The site on this target, a DUF2793 domain-containing protein from Hahella, poses an awkward chemical problem. It is made largely of loops, and it mixes acidic, basic and neutral polar side chains with only a few small nonpolar ones. Polar groups are already well served by water, so a binder that covers them has to offer suitable partners in return, while still fitting closely enough to pack.

Target sequence: MSARTDPNLGLNYGWSTGESGWAAGMDANLKRLGALVGLSVKGRHTSAPPATAQEGDRYLIPVNATGEWENKAGQVAVRIQNAWDYYTPQTGWLCFVEEEARLCAYTGTDWSAGVSL

The binder is an antibody Fv, with heavy-chain residues marked H: and light-chain residues marked L:. Each chain is numbered sequentially, not by an antibody numbering scheme.

Starting design: VH: DVQLQESGPSLVKPSQTLSLTCSVTGDSITRYNWSWIRKFPGNRLEYMGYVYNKDNKYYNPSLKSRISITRDTSKNQYYLDLNSVTTEDTATYYCANAAGDYWGQGTLVTVSA VL: DIVLTQSPATLSVTPGNSVSLSCRASQSVYLQLHWYQQKSHESPRLLIKYARERVSGIPSRFRGRGRGTRFRLSINSVETEDFGMYFCQQILEEPLTFGGGTKLEIK

Modelled complex:
Amino acid sequence: MSARTDPNLGLNYGWSTGESGWAAGMDANLKRLGALVGLSVKGRHTSAPPATAQEGDRYLIPVNATGEWENKAGQVAVRIQNAWDYYTPQTGWLCFVEEEARLCAYTGTDWSAGVSL
Amino acid sequence: DVQLQESGPSLVKPSQTLSLTCSVTGDSITRYNWSWIRKFPGNRLEYMGYVYNKDNKYYNPSLKSRISITRDTSKNQYYLDLNSVTTEDTATYYCANAAGDYWGQGTLVTVSA
Amino acid sequence: DIVLTQSPATLSVTPGNSVSLSCRASQSVYLQLHWYQQKSHESPRLLIKYARERVSGIPSRFRGRGRGTRFRLSINSVETEDFGMYFCQQILEEPLTFGGGTKLEIK
Repeated sequence: MSARTDPNLGLNYGWSTGESGWAAGMDANLKRLGALVGLSVKGRHTSAPPATAQEGDRYLIPVNATGEWENKAGQVAVRIQNAWDYYTPQTGWLCFVEEEARLCAYTGTDWSAGVSL
Repeated sequence: DVQLQESGPSLVKPSQTLSLTCSVTGDSITRYNWSWIRKFPGNRLEYMGYVYNKDNKYYNPSLKSRISITRDTSKNQYYLDLNSVTTEDTATYYCANAAGDYWGQGTLVTVSA
Repeated sequence: DIVLTQSPATLSVTPGNSVSLSCRASQSVYLQLHWYQQKSHESPRLLIKYARERVSGIPSRFRGRGRGTRFRLSINSVETEDFGMYFCQQILEEPLTFGGGTKLEIK
């Protein structure tokens, strides 16, 4: 049976016994889970990928972003393996914005202003 | 595990080019953004710039067109070139990754006639 | 450029007492600020990242506080190994400027 994609989080599953190439799908799952479970971002006012970003740092890409983040407003950027992975949010995703101390939700079109914690 | 070592001249004459090498061991240079920082007499630190590759780099405008930061992945090294130096460029020069986790020991460069 | 002003320039303290070092930014840097320690004849060491996050291996007596334009580094019960220079650095926008430093010395 070929790998399938779960309809909610988009995780890969269902490899056949002895199927080669499954590691790439599993790595994608682990990276996605590591990026999105307990989503907390450094900020949403950083308009270009910061050179100082460390492994595991996450950001919400603001409007008017530049550089590699151009045209990715609203996405979650994750620094991993000296590169940026990007995740498009779905309605109801939650995100703690550390620089504001606010819990925000994706409304389907944008991230909410959030509630102070 | 990652170690950085600066090398180059300790004395440079005015109007010459200051050239320094940072040798990286313990990991591939391609895994990090690499910066140069200098410390002047009087303990003032200045961020000079960084390099990742030819399309992803930054130079402090205070250094204008005098500065170039490059890398050589085959030697696992990156470099600082600072043109047209004056005595005001006398400082301890550090190589570091841009995130600030790894630093070389620093090398004092004196600019003197 | 974002200017960081550190105060005091020198702080004398008896080991065992607590201190607080100040860093003020000329404009908001949100939480995008790092703290470094530099002892004599050593390279800078990253202590606190993103204003408040202690780097792994840094003793819990070091604590970062603040946001926006006003930041503090606290050291509770200063130990003799803590004496040296302390620098803040803003990482919001290039050039990634440093403060002028605070020298922590034995009283």

Every structure and every statement about binding here comes from computation, not from experiment. The starting design, which has no reliably modelled position on the target, is the first running best.

## Variant 1: CDR-L3

L:E94G ranks worse than the starting design. The substitution removes a negative charge and leaves a more flexible backbone. Neither version docks convincingly, so there are no contacts to explain the difference. L:Glu94 stays.

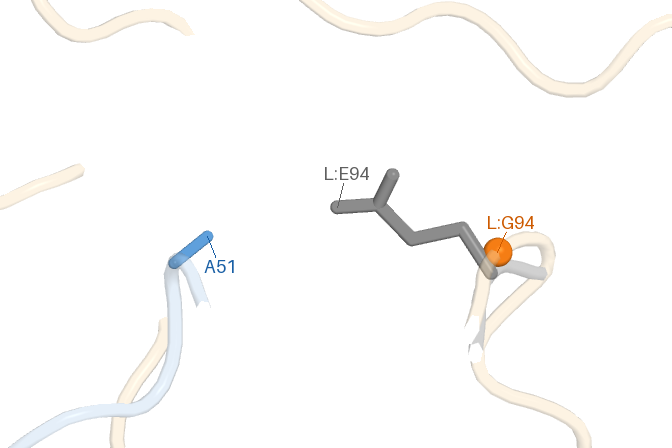
L:E94G is shown near target Ala51, with the old side chain in gray, the new one in orange and target residues in blue. Throughout, dashed lines are the polar contacts of just the one model drawn; the text follows the consensus of the predictions, so the two can differ.

## Variant 2: CDR-H3

With H:D101F, predicted affinity is essentially unchanged. The new phenylalanine lies against target Gln54, whereas the aspartate has no dependable placement in the starting model. An aromatic face can rest on a glutamine side chain, but gaining a contact does not necessarily improve a design. The substitution is not carried forward.

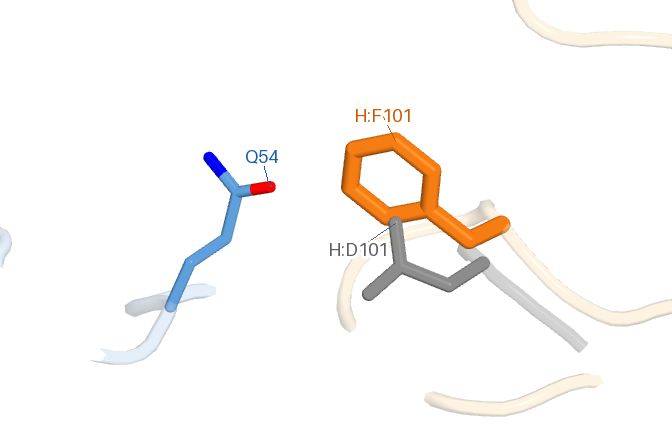
H:D101F is shown with target Gln54.

## Variant 3: CDR-L3

L:I91R is predicted to bind worse. A compact, branched hydrocarbon gives way to a long, positively charged side chain. The complex is uncertain both before and after, so the models cannot say whether size or charge is responsible. The starting design remains the running best.

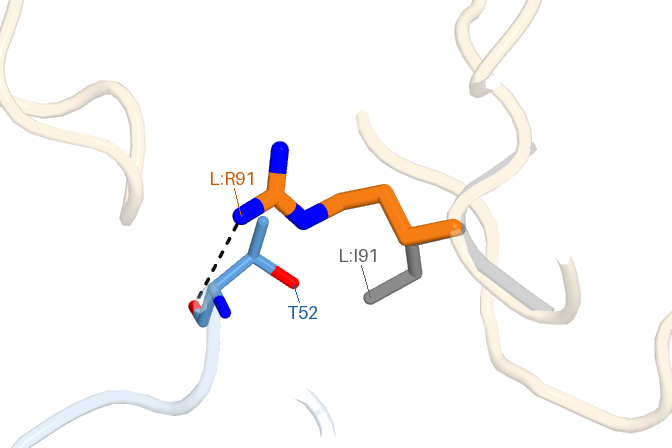
L:I91R is shown with target Thr52.

## Variant 4: CDR-L1

L:L31R ranks far better and becomes the running best. The leucine version has no settled position, but now the Fv docks, with L:Arg31 hydrogen-bonding to the backbone of target Glu98 and packing against target Glu99.

These residues belong to a run of three glutamates in a target loop. Arginine plausibly suits it because its long stem can pack while its tip donates hydrogen bonds, which leucine cannot do. The positive charge should also be welcome, although the modelled bond is to the backbone and is not a salt bridge. Since arginine ranks worse at L:91, its placement evidently matters.

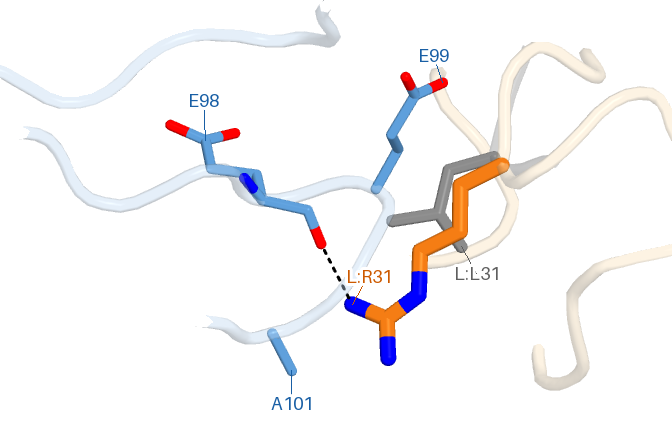
L:L31R is shown with target Glu98, Glu99 and Ala101.

## Variant 5: CDR-H1

Predicted affinity decreases with H:T30S + H:N33S. Position H:30 keeps its backbone hydrogen bond to target Asn82, as expected of a bond that does not use the side chain. H:Asn33, however, loses its hydrogen bond to the backbone of target Ala51, and the shorter serine only grazes target Ala51, Arg79 and Asn82.

A new bond from H:Tyr52 to the backbone of target Asn82 does not make up the difference. The lost reach at H:33 is the likelier cause, though the two substitutions are not tested apart. Both are dropped.

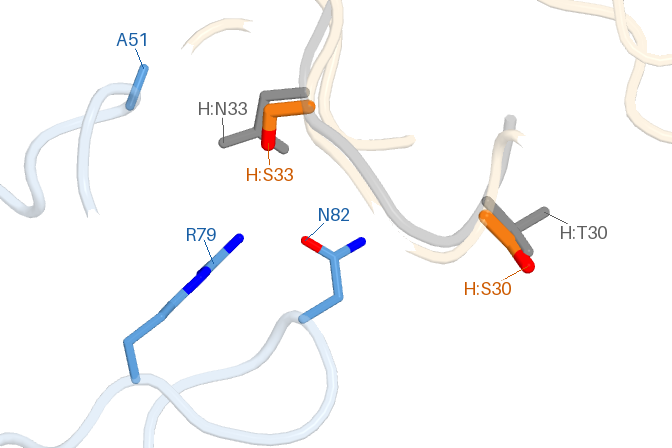
H:T30S + H:N33S is shown with target Ala51, Arg79 and Asn82.

## Variant 6: CDR-L1 and CDR-L2

L:Y30L + L:Y50L is predicted to bind far worse. In the running best, L:Tyr30 lies against target His45 and Glu99, while L:Tyr50 packs against target Lys42 and Asp57 and hydrogen-bonds to target Asp57 and Tyr59. With two leucines, the model no longer places the Fv with confidence.

Leucine is hydrophobic but has neither a flat ring nor a hydroxyl. Either loss, at either position, could matter here, and both tyrosines are retained.

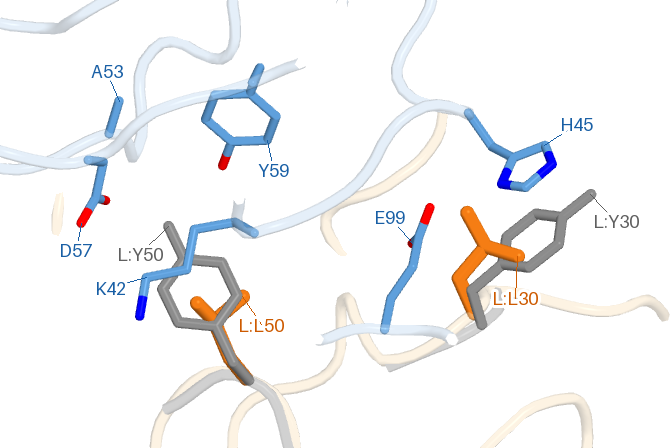
L:Y30L + L:Y50L, overlaid on the earlier design's pose, is shown with target Lys42, His45, Asp57, Tyr59 and Glu99.

## Variant 7: CDR-L1

On its own, L:Y30N ranks far worse. The packing of L:Tyr30 on target His45 and Glu99 gives way to an uncertain complex. Asparagine can form hydrogen bonds, but it is probably too small to cover both residues as the ring does. This single substitution shows that the design depends heavily on L:30, and the running best stands.

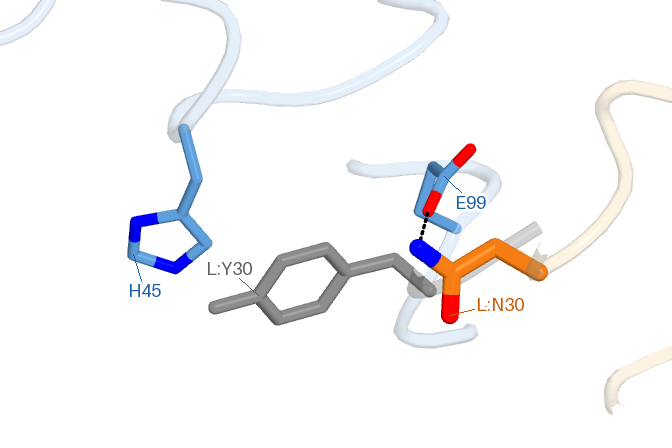
L:Y30N is shown with target His45 and Glu99.

## Variant 8: CDR-L1 and CDR-L3

For L:Y30K + L:L92I, predicted affinity decreases sharply. Both original residues pack on target His45, with L:Tyr30 also reaching target Glu99, and no reliable docking survives their replacement.

Lysine might seem a natural neighbor for a glutamate, but it lacks a broad face to lay against histidine. Isoleucine branches closer to the backbone than leucine and could also disturb the fit. Losing the ring may be enough to explain the result, although this pair cannot establish that. Neither substitution is kept.

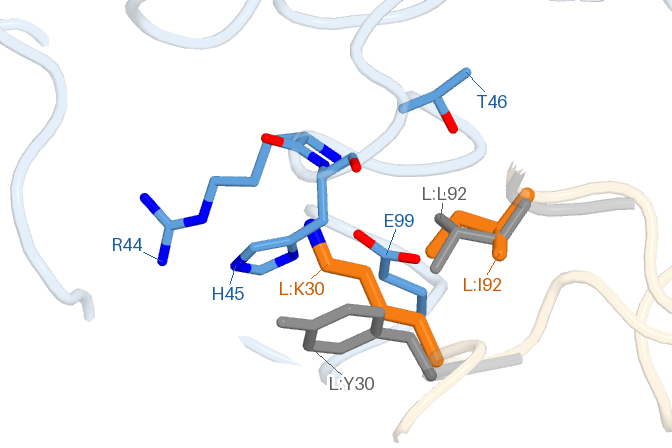
L:Y30K + L:L92I, overlaid on the earlier design's pose, is shown with target Arg44, His45, Thr46 and Glu99.

## Variant 9: CDR-H3

H:A98Y ranks far worse. H:Ala98 sits against target Ala51, a meeting of two of the smallest side chains, and with tyrosine there the Fv has no trustworthy placement. The natural inference is that this close approach leaves no room for a ring. The alanine stays.

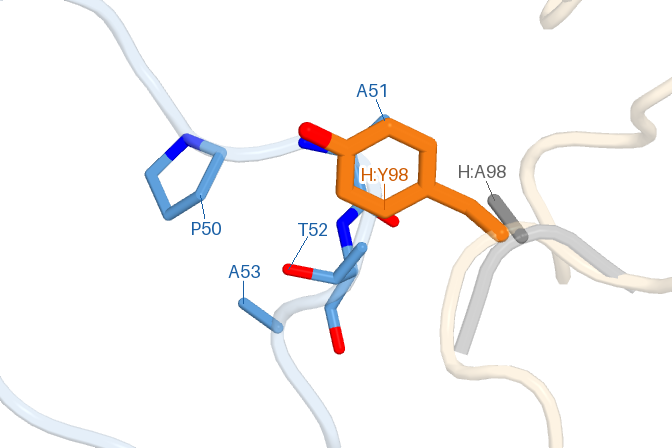
H:A98Y, overlaid on the earlier design's pose, is shown with target Pro50, Ala51, Thr52 and Ala53.

## Variant 10: CDR-H2 and CDR-L1

H:Y50P + L:Y30F is predicted to bind about as well as the running best. L:Phe30 packs on target His45 and Glu99 just as tyrosine does. Set beside the leucine, asparagine and lysine variants, this suggests that the ring matters more than the hydroxyl.

Proline at H:50 makes only marginal contact with target Ala51, where tyrosine packs, but H:Asn33 and H:Tyr52 now pack there, and H:Lys54 gains a salt bridge with target Glu68. Meanwhile, H:Tyr52 loses its packing on target Asn82, and L:Tyr50 loses its hydrogen bond to target Tyr59. Gains and losses may roughly cancel, and the pair is not adopted.

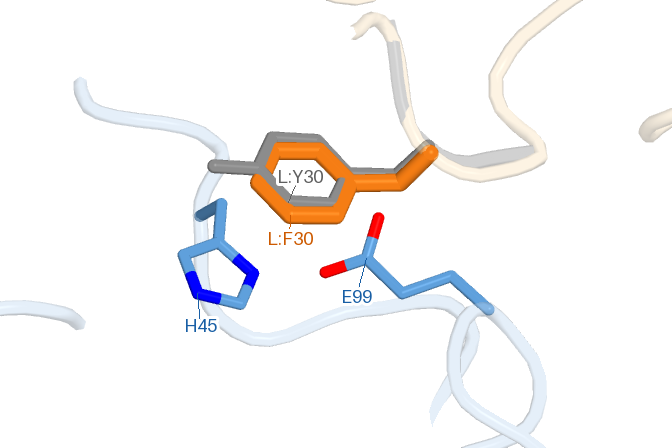
L:Y30F is shown with target His45 and Glu99.

## Variant 11: CDR-L1 and CDR-L2

With L:R31S + L:Y50N, the design ranks far worse and its position on the target becomes uncertain. Serine is probably too short to reproduce the contacts of L:Arg31 with target Glu98 and Glu99. Asparagine gives up the ring that lies on target Lys42 and Asp57. The result fits the importance of the arginine seen in variant 4, but says little about L:50 alone. The running best is unchanged.

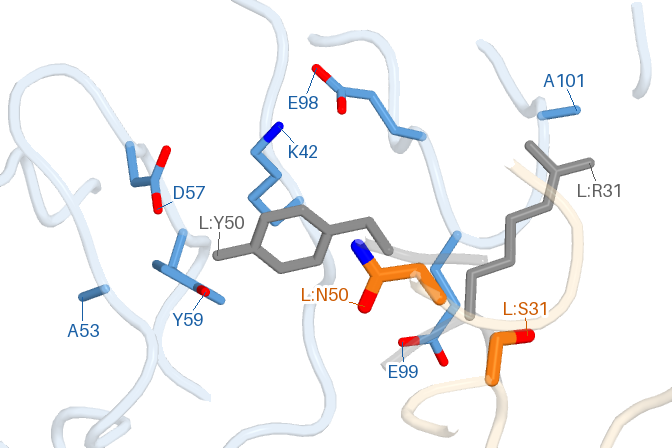
L:R31S + L:Y50N is shown with target Lys42, Asp57, Tyr59, Glu98 and Glu99.

## Variant 12: CDR-H1

H:Y32T is predicted to bind far worse. H:Tyr32 only brushes target Asn82, yet the threonine version fails to dock with confidence. So light a contact does not explain so large a drop. The ring may support the shape of the heavy-chain loops, though that is conjecture. The tyrosine is kept.

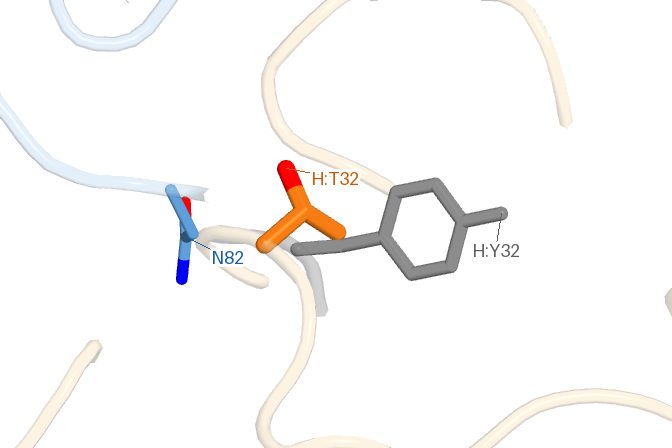
H:Y32T is shown with target Asn82.

## Variant 13: CDR-H2 and CDR-L2

Predicted affinity increases with H:Y50H + L:Y50F, which becomes the running best. H:His50 preserves the packing on target Ala51 with a smaller ring. L:Phe50 still lies against target Lys42, but gives up the packing on target Asp57 and the hydrogen bonds to target Asp57 and Tyr59.

Those bonds are therefore dispensable in this combination. Perhaps they barely repay the cost of taking the polar groups out of water, or perhaps histidine simply fits better. The contacts do not account for the gain, and neither substitution can be credited alone.

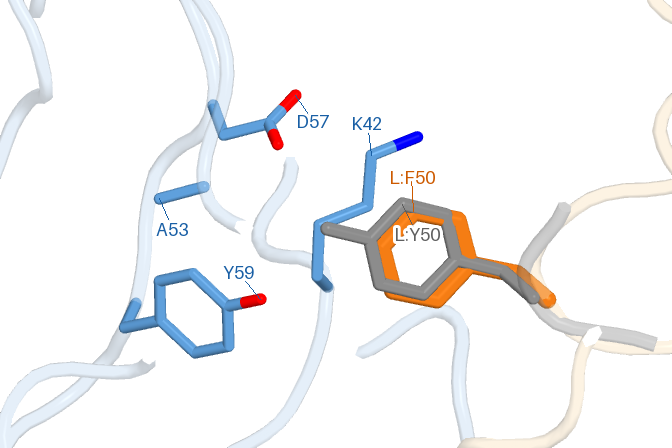
L:Y50F is shown with target Lys42, Ala53, Asp57 and Tyr59.

## Variant 14: CDR-H2

H:D55G ranks better and is carried forward as the running best. Neither aspartate nor glycine makes a lasting contact with the target, but the neighbors change. H:Tyr52 gains packing on target Ala51, H:Asn53 hydrogen-bonds to target Arg79, and H:Lys54 forms a salt bridge with target Glu68.

Glycine allows backbone angles that other residues find costly, so it may let the loop settle closer. Removing a negative charge beside H:Lys54 could also free that lysine to pair with the target. The same salt bridge appears in variant 10 without a net gain, so it may not be the whole explanation.

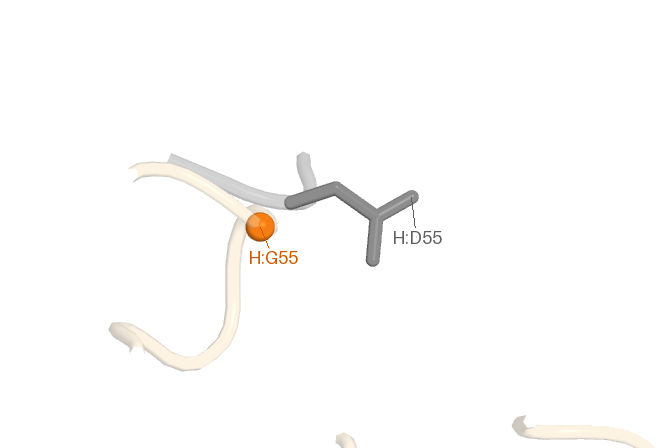
H:D55G is shown with no target residue close enough to be drawn.

## Variant 15: CDR-H1

H:R31T leaves predicted affinity about where it is. The arginine packs against target Asn82, while the shorter threonine hardly reaches it. That packing appears to contribute little, in contrast to the work done by the light chain's arginine. The substitution is not taken up.

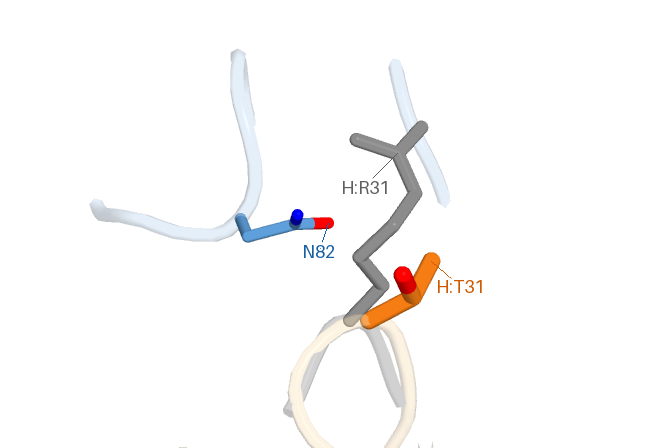
H:R31T is shown with target Asn82.

## Variant 16: CDR-H1 and CDR-H2

H:R31T + H:K57P ranks about level with the running best. Contact with target Asn82 thins as before, and position H:57 has no consistent target contact as either lysine or proline. Both positive charges seem dispensable, but removing them brings no advantage, so neither substitution is kept.

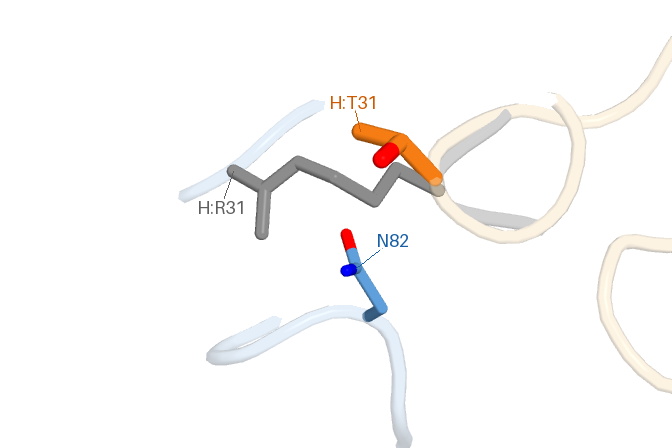
H:R31T is shown beside target Asn82, as modelled in the double substitution.

## What the target wants

The best design overall is variant 14, carrying L:L31R + H:Y50H + L:Y50F + H:D55G. It ranks far better than the start and has a confidently predicted interface.

Final design: VH: DVQLQESGPSLVKPSQTLSLTCSVTGDSITRYNWSWIRKFPGNRLEYMGHVYNKGNKYYNPSLKSRISITRDTSKNQYYLDLNSVTTEDTATYYCANAAGDYWGQGTLVTVSA VL: DIVLTQSPATLSVTPGNSVSLSCRASQSVYRQLHWYQQKSHESPRLLIKFARERVSGIPSRFRGRGRGTRFRLSINSVETEDFGMYFCQQILEEPLTFGGGTKLEIK

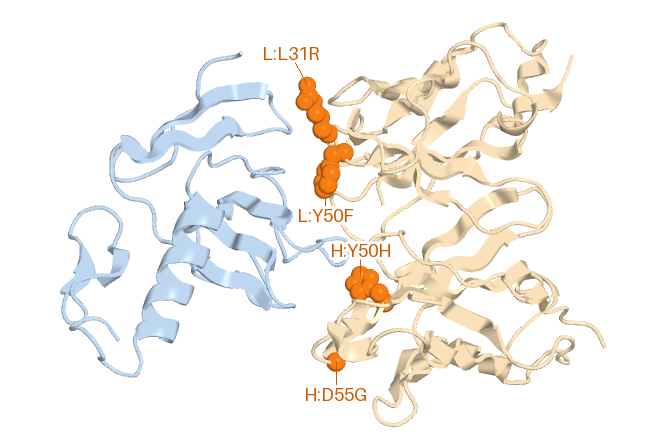
The whole final complex is shown with the target in pale blue, the binder in pale orange and side chains that differ from the start as orange spheres.

On the light chain, the predictions favor arginine at L:31 to engage target Glu98 and Glu99, and an aromatic ring at L:30 to cover target His45 and Glu99. They also favor keeping a ring at L:50 against target Lys42, though that position is only tested in pairs. L:Leu92 adds packing on target His45. The model further has L:Gln32 bonding to target Glu99 and the Lys42 backbone, and L:Glu53 pairing with target Lys42 while lying close to the like charge of target Glu98. Neither of these two positions is varied.

On the heavy chain, the predictions favor a close fit around target Ala51, with a small residue at H:98, a ring such as histidine at H:50 and probably asparagine at H:33 to reach the backbone. Glycine at H:55 appears to help H:Asn53 and H:Lys54 meet target Arg79 and Glu68. Positions H:31 and H:57 look tolerant.

The changes to avoid, according to these models, are losing the ring at L:30, shortening L:Arg31, crowding H:98 and trimming H:Tyr32 despite its slight contact. This polar site is predicted to reward well-placed hydrogen-bond donors and flat rings more than added charge or bulk alone.